# Refining an antibody against an Asgard hydrogenase maturation protease

The target, a hydrogenase maturation protease from the Asgard group: MKIAIIGLGNPIVGDDAVGIRVLDYIKENKILPYFVDIMVDVSLSGIGLVELFRGYDKVIIIDSMQSNQFEPGTVLRLNPDQFVSALHVSDYHNMDFFTAYEFGKEIYDDLPSNEQIVILGIEINYITVFSEQLSPEIKSKFNEIVNDVYQFIENEINQEKEIIRNVL

The starting antibody Fv: VH: QVQLVQSGAEVKKPGASVKVSCKASGYTFIYHSIHWVRQAPGQGLEWMGWIKPKIGETNYTQMFQGRVTMTRDTSISTAYMEVSRLRSDDTAVYYCARIPTLTPFGRYDNVWGKGTTVTVSS VL: QSALTQPPSASGSPGQSVTISCTGTSSDVRIGDSVSWYQQHPGKAPKLMIYEVSNRPSGVPDRFSGSKSGNTASLTVSGLQAEDEADYYCSSVGRNLILVFGGGTKLTVL

Folding the sequences together gives this model.
């Protein structure tokens, strides 16, 4: 069993980096099983990003989102189709994600299924700010966001363990 | 604590318009979509559309395009739904609801107004 | 003409279990992880009973349970009580974050 956790975002665009910041903190401060690979600060998009999924049983993406439907700092679990539908104003993330993934399935035979690709979207306000710092609003909620993301990661890992246990 | 309080019943003639209000309390209004759902007598639930109060963005079901307008006033935490060119088959109970269409981790809340009866008759 | 198909009625005796199905009928509306179930008594607004396929909101008895298999979600009501007699609607989130409701199932407690 191999699980990839990938942090996406632009590290110099304020809250757009929240996924990267959260995953960095988790990598440094939380315990994860040896079969989990963490990839922070991934600048790939399109088919290049999809290529990172090869050989993994599950992929968890941590990214910012602007749905304008939730308080900033809310963590949402999305499938690939929902991820594109949730974005309204941000061009910084791969808007072609599900297209690239479907194309990758025709090229590669070792990609995880749609059900095994999960996006954890972190709601932010739309503010285009060139800064390496998170906004005061997101900073004030950072520990809460980390705990929510970490709990979700543990739940995904435990679900995968339970599936394997029931097959045996 | 979280409440959606709707305006009272309306009786209208065919060709008129109706505007239903939905006042929210107990939460931060701009961060949660409001859905409008109607139910004709003896019929099922029919989704009409949503509004995102923060920016005023709307999405209407195709059947109501051109006849429905959803608006809000963020200063009084109130959403509005207006149907124009009313027909007798627009007679229904109109609900506003706070329904997350995406799955928030650990913070799910689903709240409905009590409904507003709109009767369209000559 | 709903994109989610439910049986129009279901019935059971007090203390028994009843299962209500909800099946996606088009490629644009599939049973995914966003399925909810609502209970509606006459003259009342719908009440959320199940969200995300199988989760119960606070205050909903554990005799209400949800599941899915393939393109079909199910609501099971065990230990039927007279108060469970109501209309039940499934819902799902379609493309562009629209809501879709099933046609409803009238549950009768005999």
């Amino acid at each position: 069993m191999k699980i990839a956790i990938i942090g996406l975002g632009n590290p110099i665009v304020g809250d757009d980096a929240v996924g990267i910041r959260v995953l960095d903190y988790i990598k440094e401060n939380k315990i994860l099983p040896y079969f989990v690979d963490i990839m922070v600060d991934v600048s790939l998009s399109g088919i290049g990003l999809v290529e990172l999924f090869r050989g993994y049983d599950k992929v968890i993406i941590i990214d910012s989102m602007q749905s304008n439907q939730f308080e900033p700092g809310t963590v949402l679990r999305l499938n690939p189709d929902q991820f594109v539908s949730a974005l309204h104003v941000s061009d910084y993330h791969n808007m072609d994600f599900f297209t690239a993934y479907e194309f990758g399935k025709e090229i590669y035979d070792d990609l995880p299924s749609n059900e095994q690709i999960v996006i954890l979207g972190i709601e932010i306000n739309y503010i285009t700010v060139f800064s390496e710092q998170l906004s005061p609003e997101i900073k004030s909620k950072f520990n809460e966001i980390v705990n929510d993301v970490y709990q979700f990661i543990e739940n995904e890992i435990n679900q995968e363990k339970e599936i394997i246990r029931n097959v045996l | 604590q979280v409440q959606l309080v709707q305006s009272g019943a309306e009786v209208k003639k065919p060709g008129a318009s109706v505007k239903v209000s939905c006042k929210a309390s107990g939460y931060t209004f701009i961060y949660h979509s409001i859905h409008w759902v109607r139910q004709a007598p003896g019929q099922g639930l029919e989704w009409m559309g949503w509004i995102k109060p923060k920016i005023g963005e709307t999405n209407y079901t195709q059947m109501f395009q051109g006849r429905v307008t959803m608006t809000r006033d963020t200063s009084i935490s109130t959403a509005y739904m207006e149907v124009s060119r009313l027909r007798s088959d627009d007679t229904a109970v109109y609900y506003c609801a706070r329904i997350p269409t995406l799955t928030p981790f650990g913070r799910y809340d689903n709240v409905w107004g009590k409904g507003t009866t709109v009767t369209v008759s000559s | 003409q709903s994109a989610l198909t439910q049986p129009p009625s279901a019935s059971g005796s007090p203390g028994q279990s009843v299962t209500i199905s909800c099946t996606g009928t088009s490629s644009d509306v599939r049973i995914g992880d966003s399925v909810s179930w609502y209970q509606q008594h006459p003259g009342k607004a719908p009440k959320l009973m199940i969200y995300e396929v199988s989760n119960r909101p606070s205050g909903v008895p554990d005799r209400f349970s949800g599941s899915k298999s393939g393109n079909t979600a199910s609501l099971t009501v065990s230990g039927l009580q007279a108060e469970d007699e109501a209309d039940y609607y499934c819902s799902s989130v379609g493309r562009n974050l629209i809501l879709v409701f099933g046609g409803g199932t009238k549950l009768t407690v005999l």

The site spans a target loop around Asn68, Gln69 and Phe70, an adjoining strand from Thr74 to Leu78, and a helix carrying Asp148 and Phe152. The antibody's heavy chain makes most of the contacts. Residues are numbered sequentially along each chain. All structures and binding changes here are computational predictions, unconfirmed by measurement.

## The heavy chain around target Asn68 to Phe70

The first variant is heavy Lys52→Ile, in CDR-H2. The lysine hydrogen-bonds to the backbone of target Ser67 and lies against Asn68 and Gln69. The replacement is predicted to boost binding and becomes the best design so far. Isoleucine still touches target Asn68 and Gln69, although the Ser67 bond disappears, as does a backbone bond between heavy Tyr31 and target Phe70. A compact hydrocarbon may cover this loop at less cost than a flexible, charged lysine.

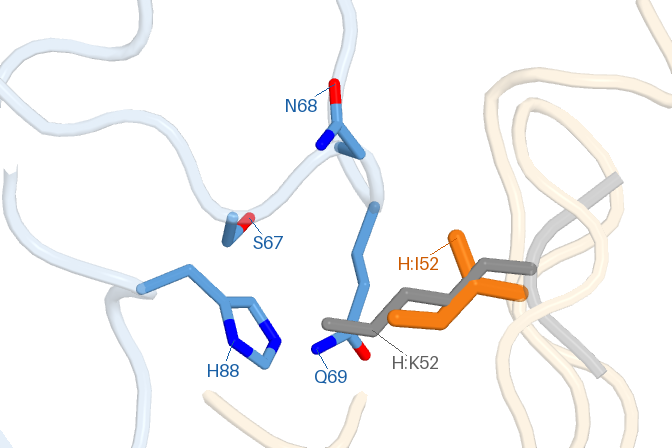
Heavy Lys52→Ile beside target Ser67, Asn68 and Gln69, with the old side chain gray, the new one orange and target residues blue. These views use one predicted model apiece and draw its polar contacts as dashes; the text goes by what most predictions agree on, which may be fewer bonds.

Heavy Leu102, in CDR-H3, nestles among target Phe70, Leu76, Leu78 and Gln82. With Leu102→Tyr, predicted affinity is essentially unchanged, so leucine stays. The ring additionally reaches target Met65 and Ala86, but the cost of placing a hydroxyl in greasy surroundings may offset that.

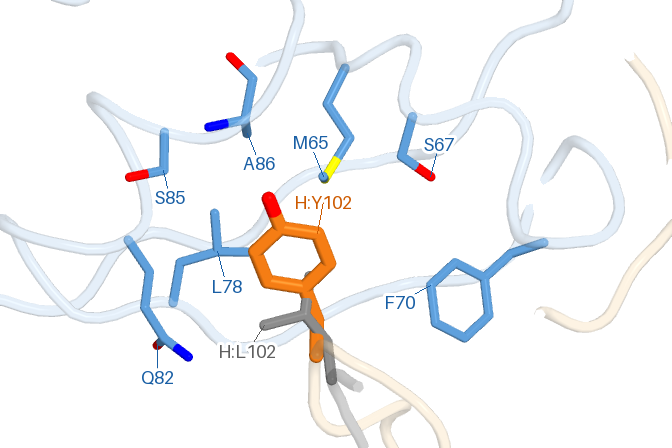
Heavy Leu102→Tyr among target Met65, Phe70, Leu78, Gln82 and Ala86.

The next variant combines heavy Ile52→Lys, Lys54→Ser and Leu102→Tyr. Ile52 and Leu102 sit as described, while Lys54 touches target Asn68 and hydrogen-bonds to Asn125. The result is a large predicted loss, and it is discarded. Lys52 regains target Ser67 and Tyr102 bonds to Ser85, but Ser54 loses Asn125 and only grazes Asn68. Since tyrosine alone is neutral, suspicion falls on the reversal at 52 and the shortening at 54, though their shares are unknown.

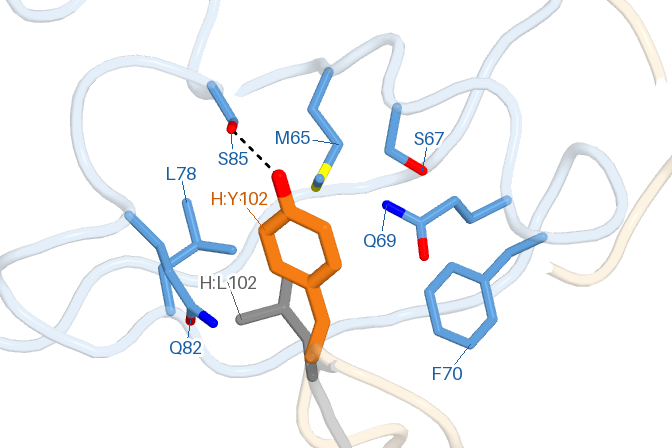
Heavy Leu102→Tyr near target Met65, Phe70, Gln82 and Ser85.

Heavy Ile30→Val, Ile52→Leu and Thr103→Leu come together. Ile30 skims target Asn68, Ile52 covers Asn68 and Gln69, and Thr103 lies loosely along Val75 to Arg77. This variant underperforms in silico and is dropped. Val30 remains peripheral and Leu103 gains a backbone bond to target Arg77, while Leu52 lets go of Asn68. Side-chain shape may matter at 52, but that replacement is not isolated.

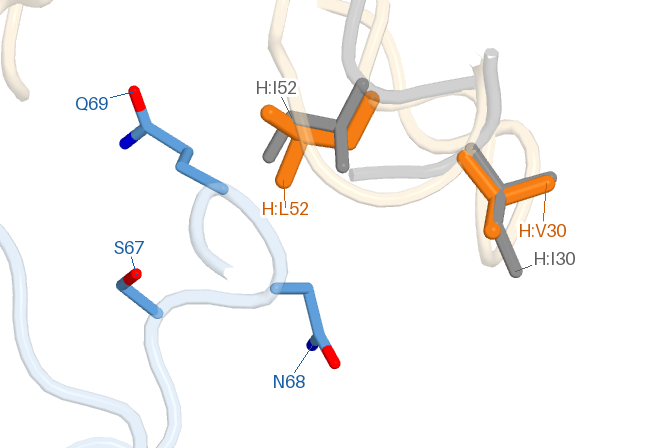
Heavy Ile52→Leu and Ile30→Val near target Ser67, Asn68 and Gln69.

Heavy His32→Ser alters a CDR-H1 residue that brushes target Gln69. Predicted binding holds level, and histidine is retained. Serine forms a backbone-to-backbone hydrogen bond with Gln69, which may merely substitute for bonds to water.

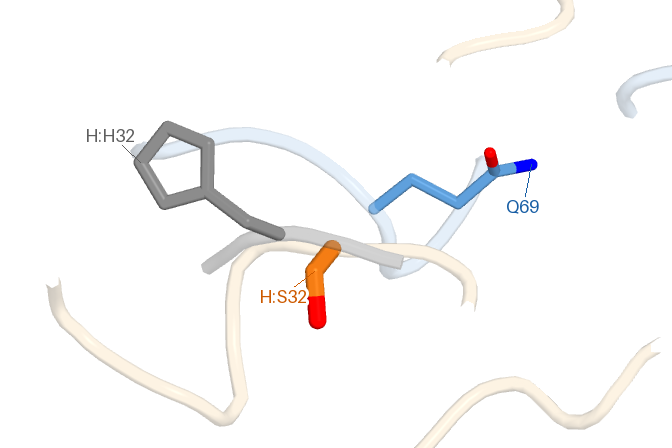
Heavy His32→Ser beside target Gln69.

## CDR-H3 along the target strand

Heavy Leu102→Phe, Thr103→Val and Phe105→Leu reshape CDR-H3. Leu102 occupies the patch around target Phe70, and Thr103 skirts the strand. Phe105 bonds to the backbone of target Val75 and rests against Val75, Asp148, Gln151 and Phe152. The variant outperforms in silico, and all three replacements are carried forward.

Phe102 adds target Met65 and Ala86 while leaving Gln82. Val103 pairs its backbone with target Arg77, and Leu105 keeps the Val75 bond while trading Gln151 for Leu120. Heavy Pro100 also meets target Phe70. A closer hydrophobic fit and better strand pairing are plausible reasons, but no single replacement can take the credit.

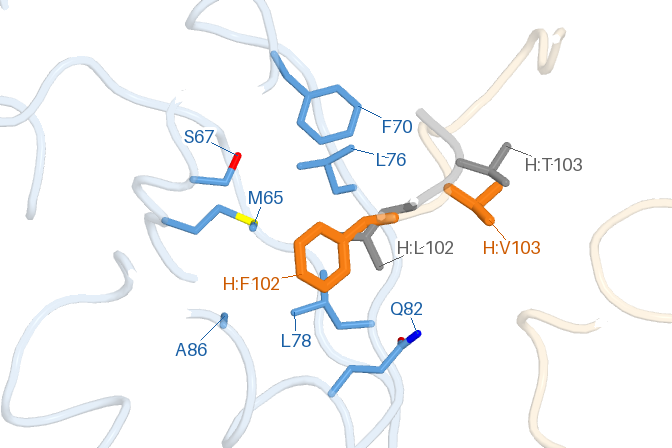
Heavy Leu102→Phe and Thr103→Val near target Met65, Phe70, Leu76, Leu78 and Ala86.

Heavy Thr101→Leu replaces a residue that hydrogen-bonds to target Gln69. No clear change is predicted, so threonine stays. Leucine makes only glancing contact with target Gln69, Phe70 and Gln82, and heavy Phe102 slips from Ala86. The threonine's bond seems to contribute little on balance.

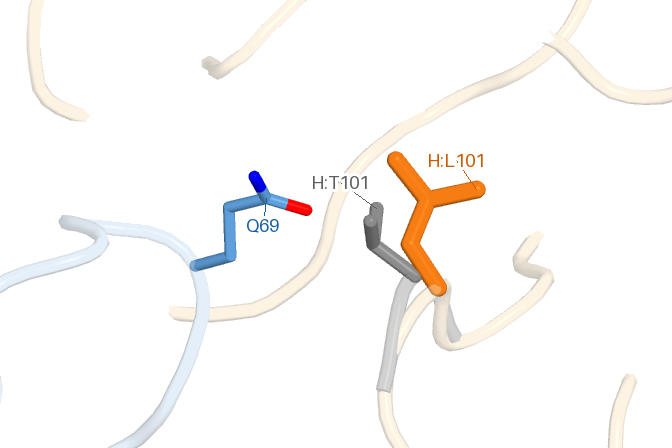
Heavy Thr101→Leu beside target Gln69.

## CDR-H1 and the rim of the interface

Light Leu97, in CDR-L3, leans on target Ser85. Leu97→Lys performs comparably in silico and is not kept. Lysine hardly reaches Ser85, suggesting that this edge contact carries little weight.

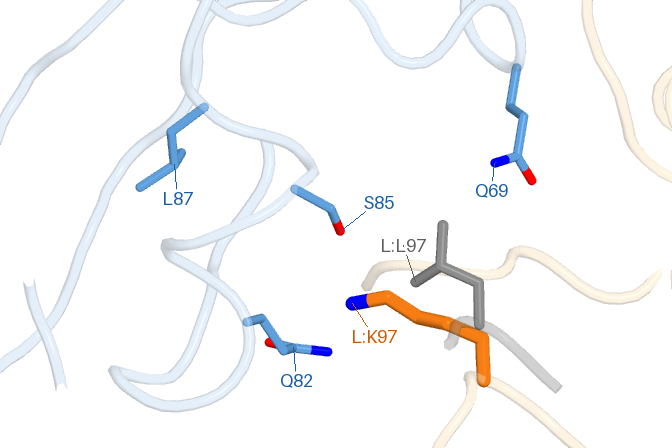
Light Leu97→Lys near target Gln82, Ser85 and Leu87.

Heavy Tyr31→Gly removes a ring that lies across target Phe70, Glu71 and Pro72. Predicted affinity decreases, and tyrosine remains. Glycine only skims target Gln69 to Glu71, and a new contact between heavy Thr101 and Gln69 does not compensate. The ring's broad, flat surface probably matters here.

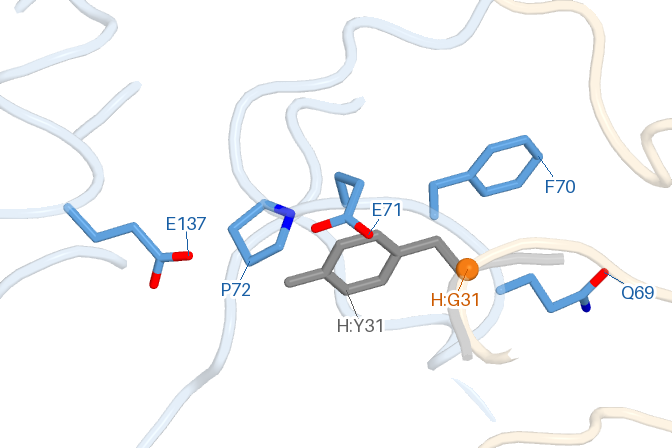
Heavy Tyr31→Gly beside target Phe70, Glu71 and Pro72.

Another variant joins heavy Ile30→Arg and Val103→Thr with light Arg30→Leu. Heavy Ile30 grazes target Asn68, heavy Val103 pairs with the backbone of Arg77, and light Arg30 forms a salt bridge with Asp81. The predicted effect is neutral, and none is adopted. Heavy Arg30 stays marginal, light Leu30 loses steady contact, and heavy Tyr31 regains its backbone bond to target Phe70. Heavy Thr103 keeps the Arg77 bond, which therefore does not require valine. The salt bridge looks dispensable, unless opposing effects cancel.

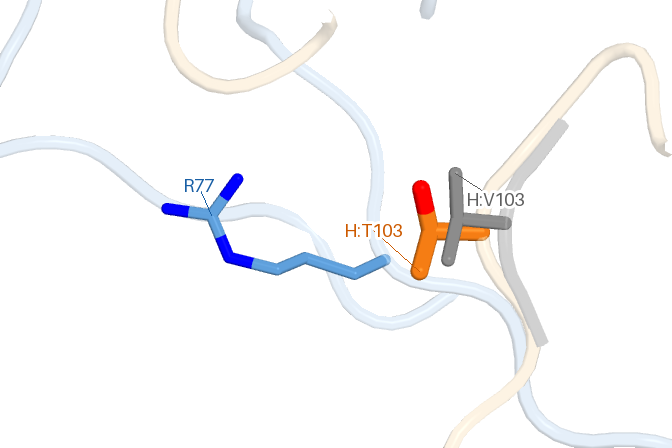
Heavy Val103→Thr beside target Arg77.

Heavy Glu57→Asp shortens a CDR-H2 residue that just reaches target His88. Binding is expected to be similar, so glutamate stays. Aspartate has no steady target contact, and heavy Phe102 leaves Ala86. There was probably little to lose at 57.

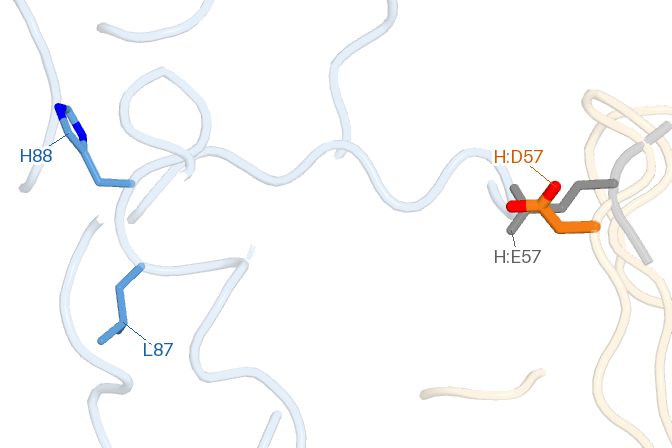
Heavy Glu57→Asp near target Leu87 and His88.

Heavy Ser33 hydrogen-bonds to target Gln69. Ser33→Gly leaves predicted affinity about where it was and is set aside. Glycine loses that bond, but heavy Tyr31 recovers its backbone bond to target Phe70, and heavy Phe102 exchanges target Ala86 for Leu87. These adjustments may balance out.

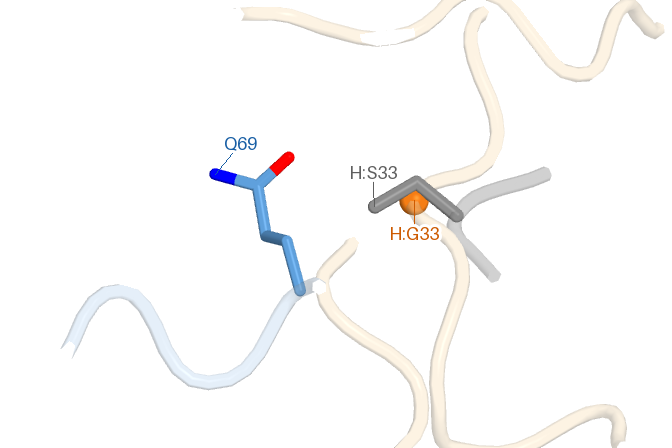
Heavy Ser33→Gly beside target Gln69.

## Around target Gln69, Arg77 and Asp81

Heavy Thr101→Gln and Pro104→Arg are paired with light Asp33→Tyr. The old residues respectively hydrogen-bond to target Gln69, rest on Leu76 and form a salt bridge with Arg77. This variant is expected to be a weaker binder and is not pursued.

Heavy Gln101 touches target Gln69 without bonding, heavy Arg104 contacts Thr74 instead of Leu76, and light Tyr33 trades the salt bridge for contact with Asn79 and a hydrogen bond to Glu115. Heavy Leu105 loses both its Val75 backbone bond and its Leu120 contact. Removing the rigid proline may loosen CDR-H3, although any of the replacements could contribute.

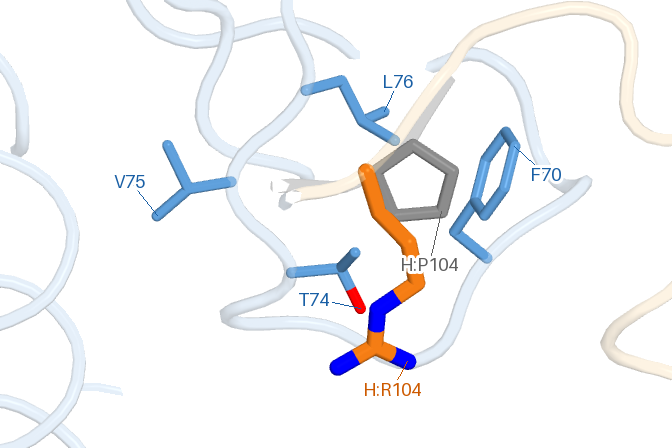
Heavy Pro104→Arg near target Thr74, Val75 and Leu76.

Heavy Thr101→Asn revisits the threonine bonded to target Gln69. It brings a predicted gain and joins the best design so far. Asparagine both hydrogen-bonds to Gln69 and fits against it. Its short amide may have the right reach, since neither leucine nor the longer glutamine makes that bond.

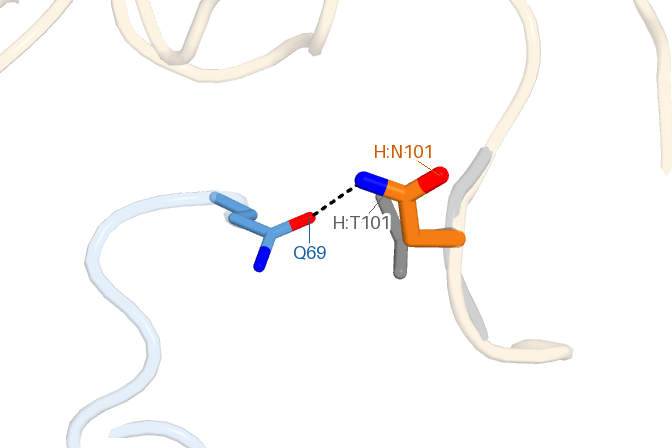
Heavy Thr101→Asn beside target Gln69.

Light Glu52, in CDR-L2, forms a salt bridge with target Arg77. Glu52→His makes no appreciable difference in silico, so glutamate is kept. Histidine lies against the arginine, and this contact perhaps makes up for the lost charge pair.

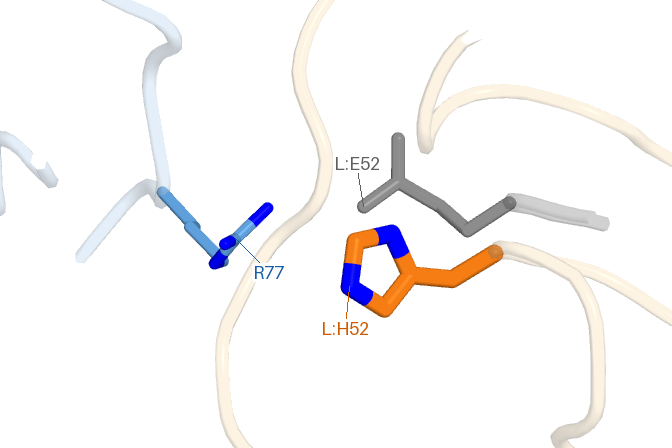
Light Glu52→His beside target Arg77.

Light Arg95→Asn changes a CDR-L3 residue touching target Asp81 and Phe98. Predicted binding is much the same, and arginine stays. Asparagine has no steady contact, implying that the arginine adds little.

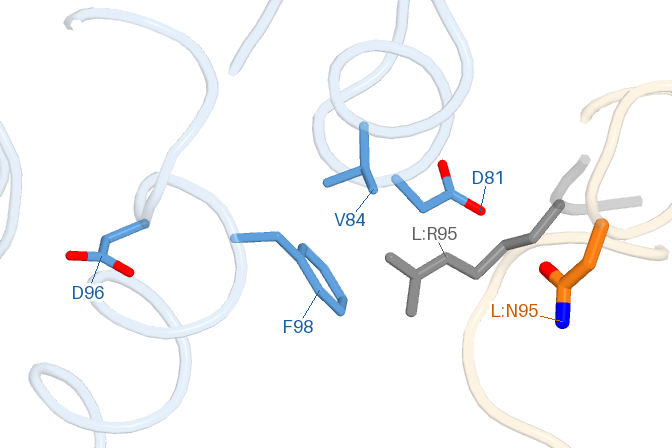
Light Arg95→Asn near target Asp81 and Phe98.

## The assembled interface

The best design overall carries heavy Lys52→Ile, Thr101→Asn, Leu102→Phe, Thr103→Val and Phe105→Leu, with the light chain unchanged. Its predicted binding is far stronger than the start's, and its interface is modelled with confidence.

Its sequence: VH: QVQLVQSGAEVKKPGASVKVSCKASGYTFIYHSIHWVRQAPGQGLEWMGWIIPKIGETNYTQMFQGRVTMTRDTSISTAYMEVSRLRSDDTAVYYCARIPNFVPLGRYDNVWGKGTTVTVSS VL: QSALTQPPSASGSPGQSVTISCTGTSSDVRIGDSVSWYQQHPGKAPKLMIYEVSNRPSGVPDRFSGSKSGNTASLTVSGLQAEDEADYYCSSVGRNLILVFGGGTKLTVL

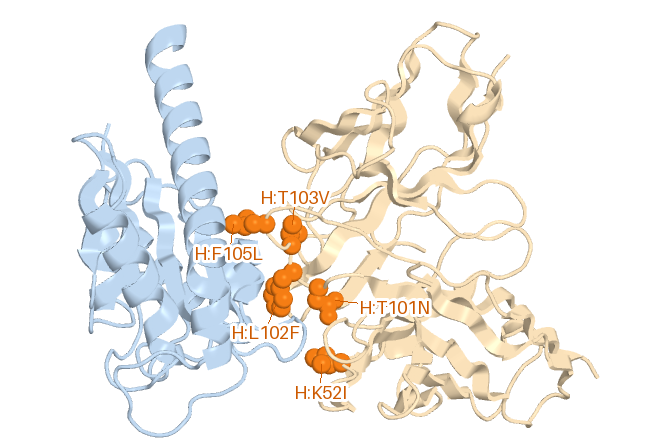
The final complex, with the target pale blue, the antibody pale orange and side chains that differ from the start as orange spheres.

## What this target wants

The predictions favor a hydrophobic CDR-H3 whose backbone pairs with target Val75 and Arg77. As a group, heavy Phe102, Val103 and Leu105 suit it, with Phe102 in the patch around target Met65, Phe70 and Leu76, and Leu105 beside Leu120 and Phe152.

Along the target loop, they favor a large ring at heavy 31 over Phe70 to Pro72, isoleucine at heavy 52 against Asn68 and Gln69, and a short amide at heavy 101 for Gln69.

They argue against glycine at heavy 31 and lysine at heavy 52. Heavy Lys54 and Pro104 and light Asp33 are safest left alone, though each was replaced only in combination. Heavy 32, 33 and 57 and light 52, 95 and 97 tolerate the replacements tried, and an extra hydrogen bond alone is no guarantee of a predicted gain.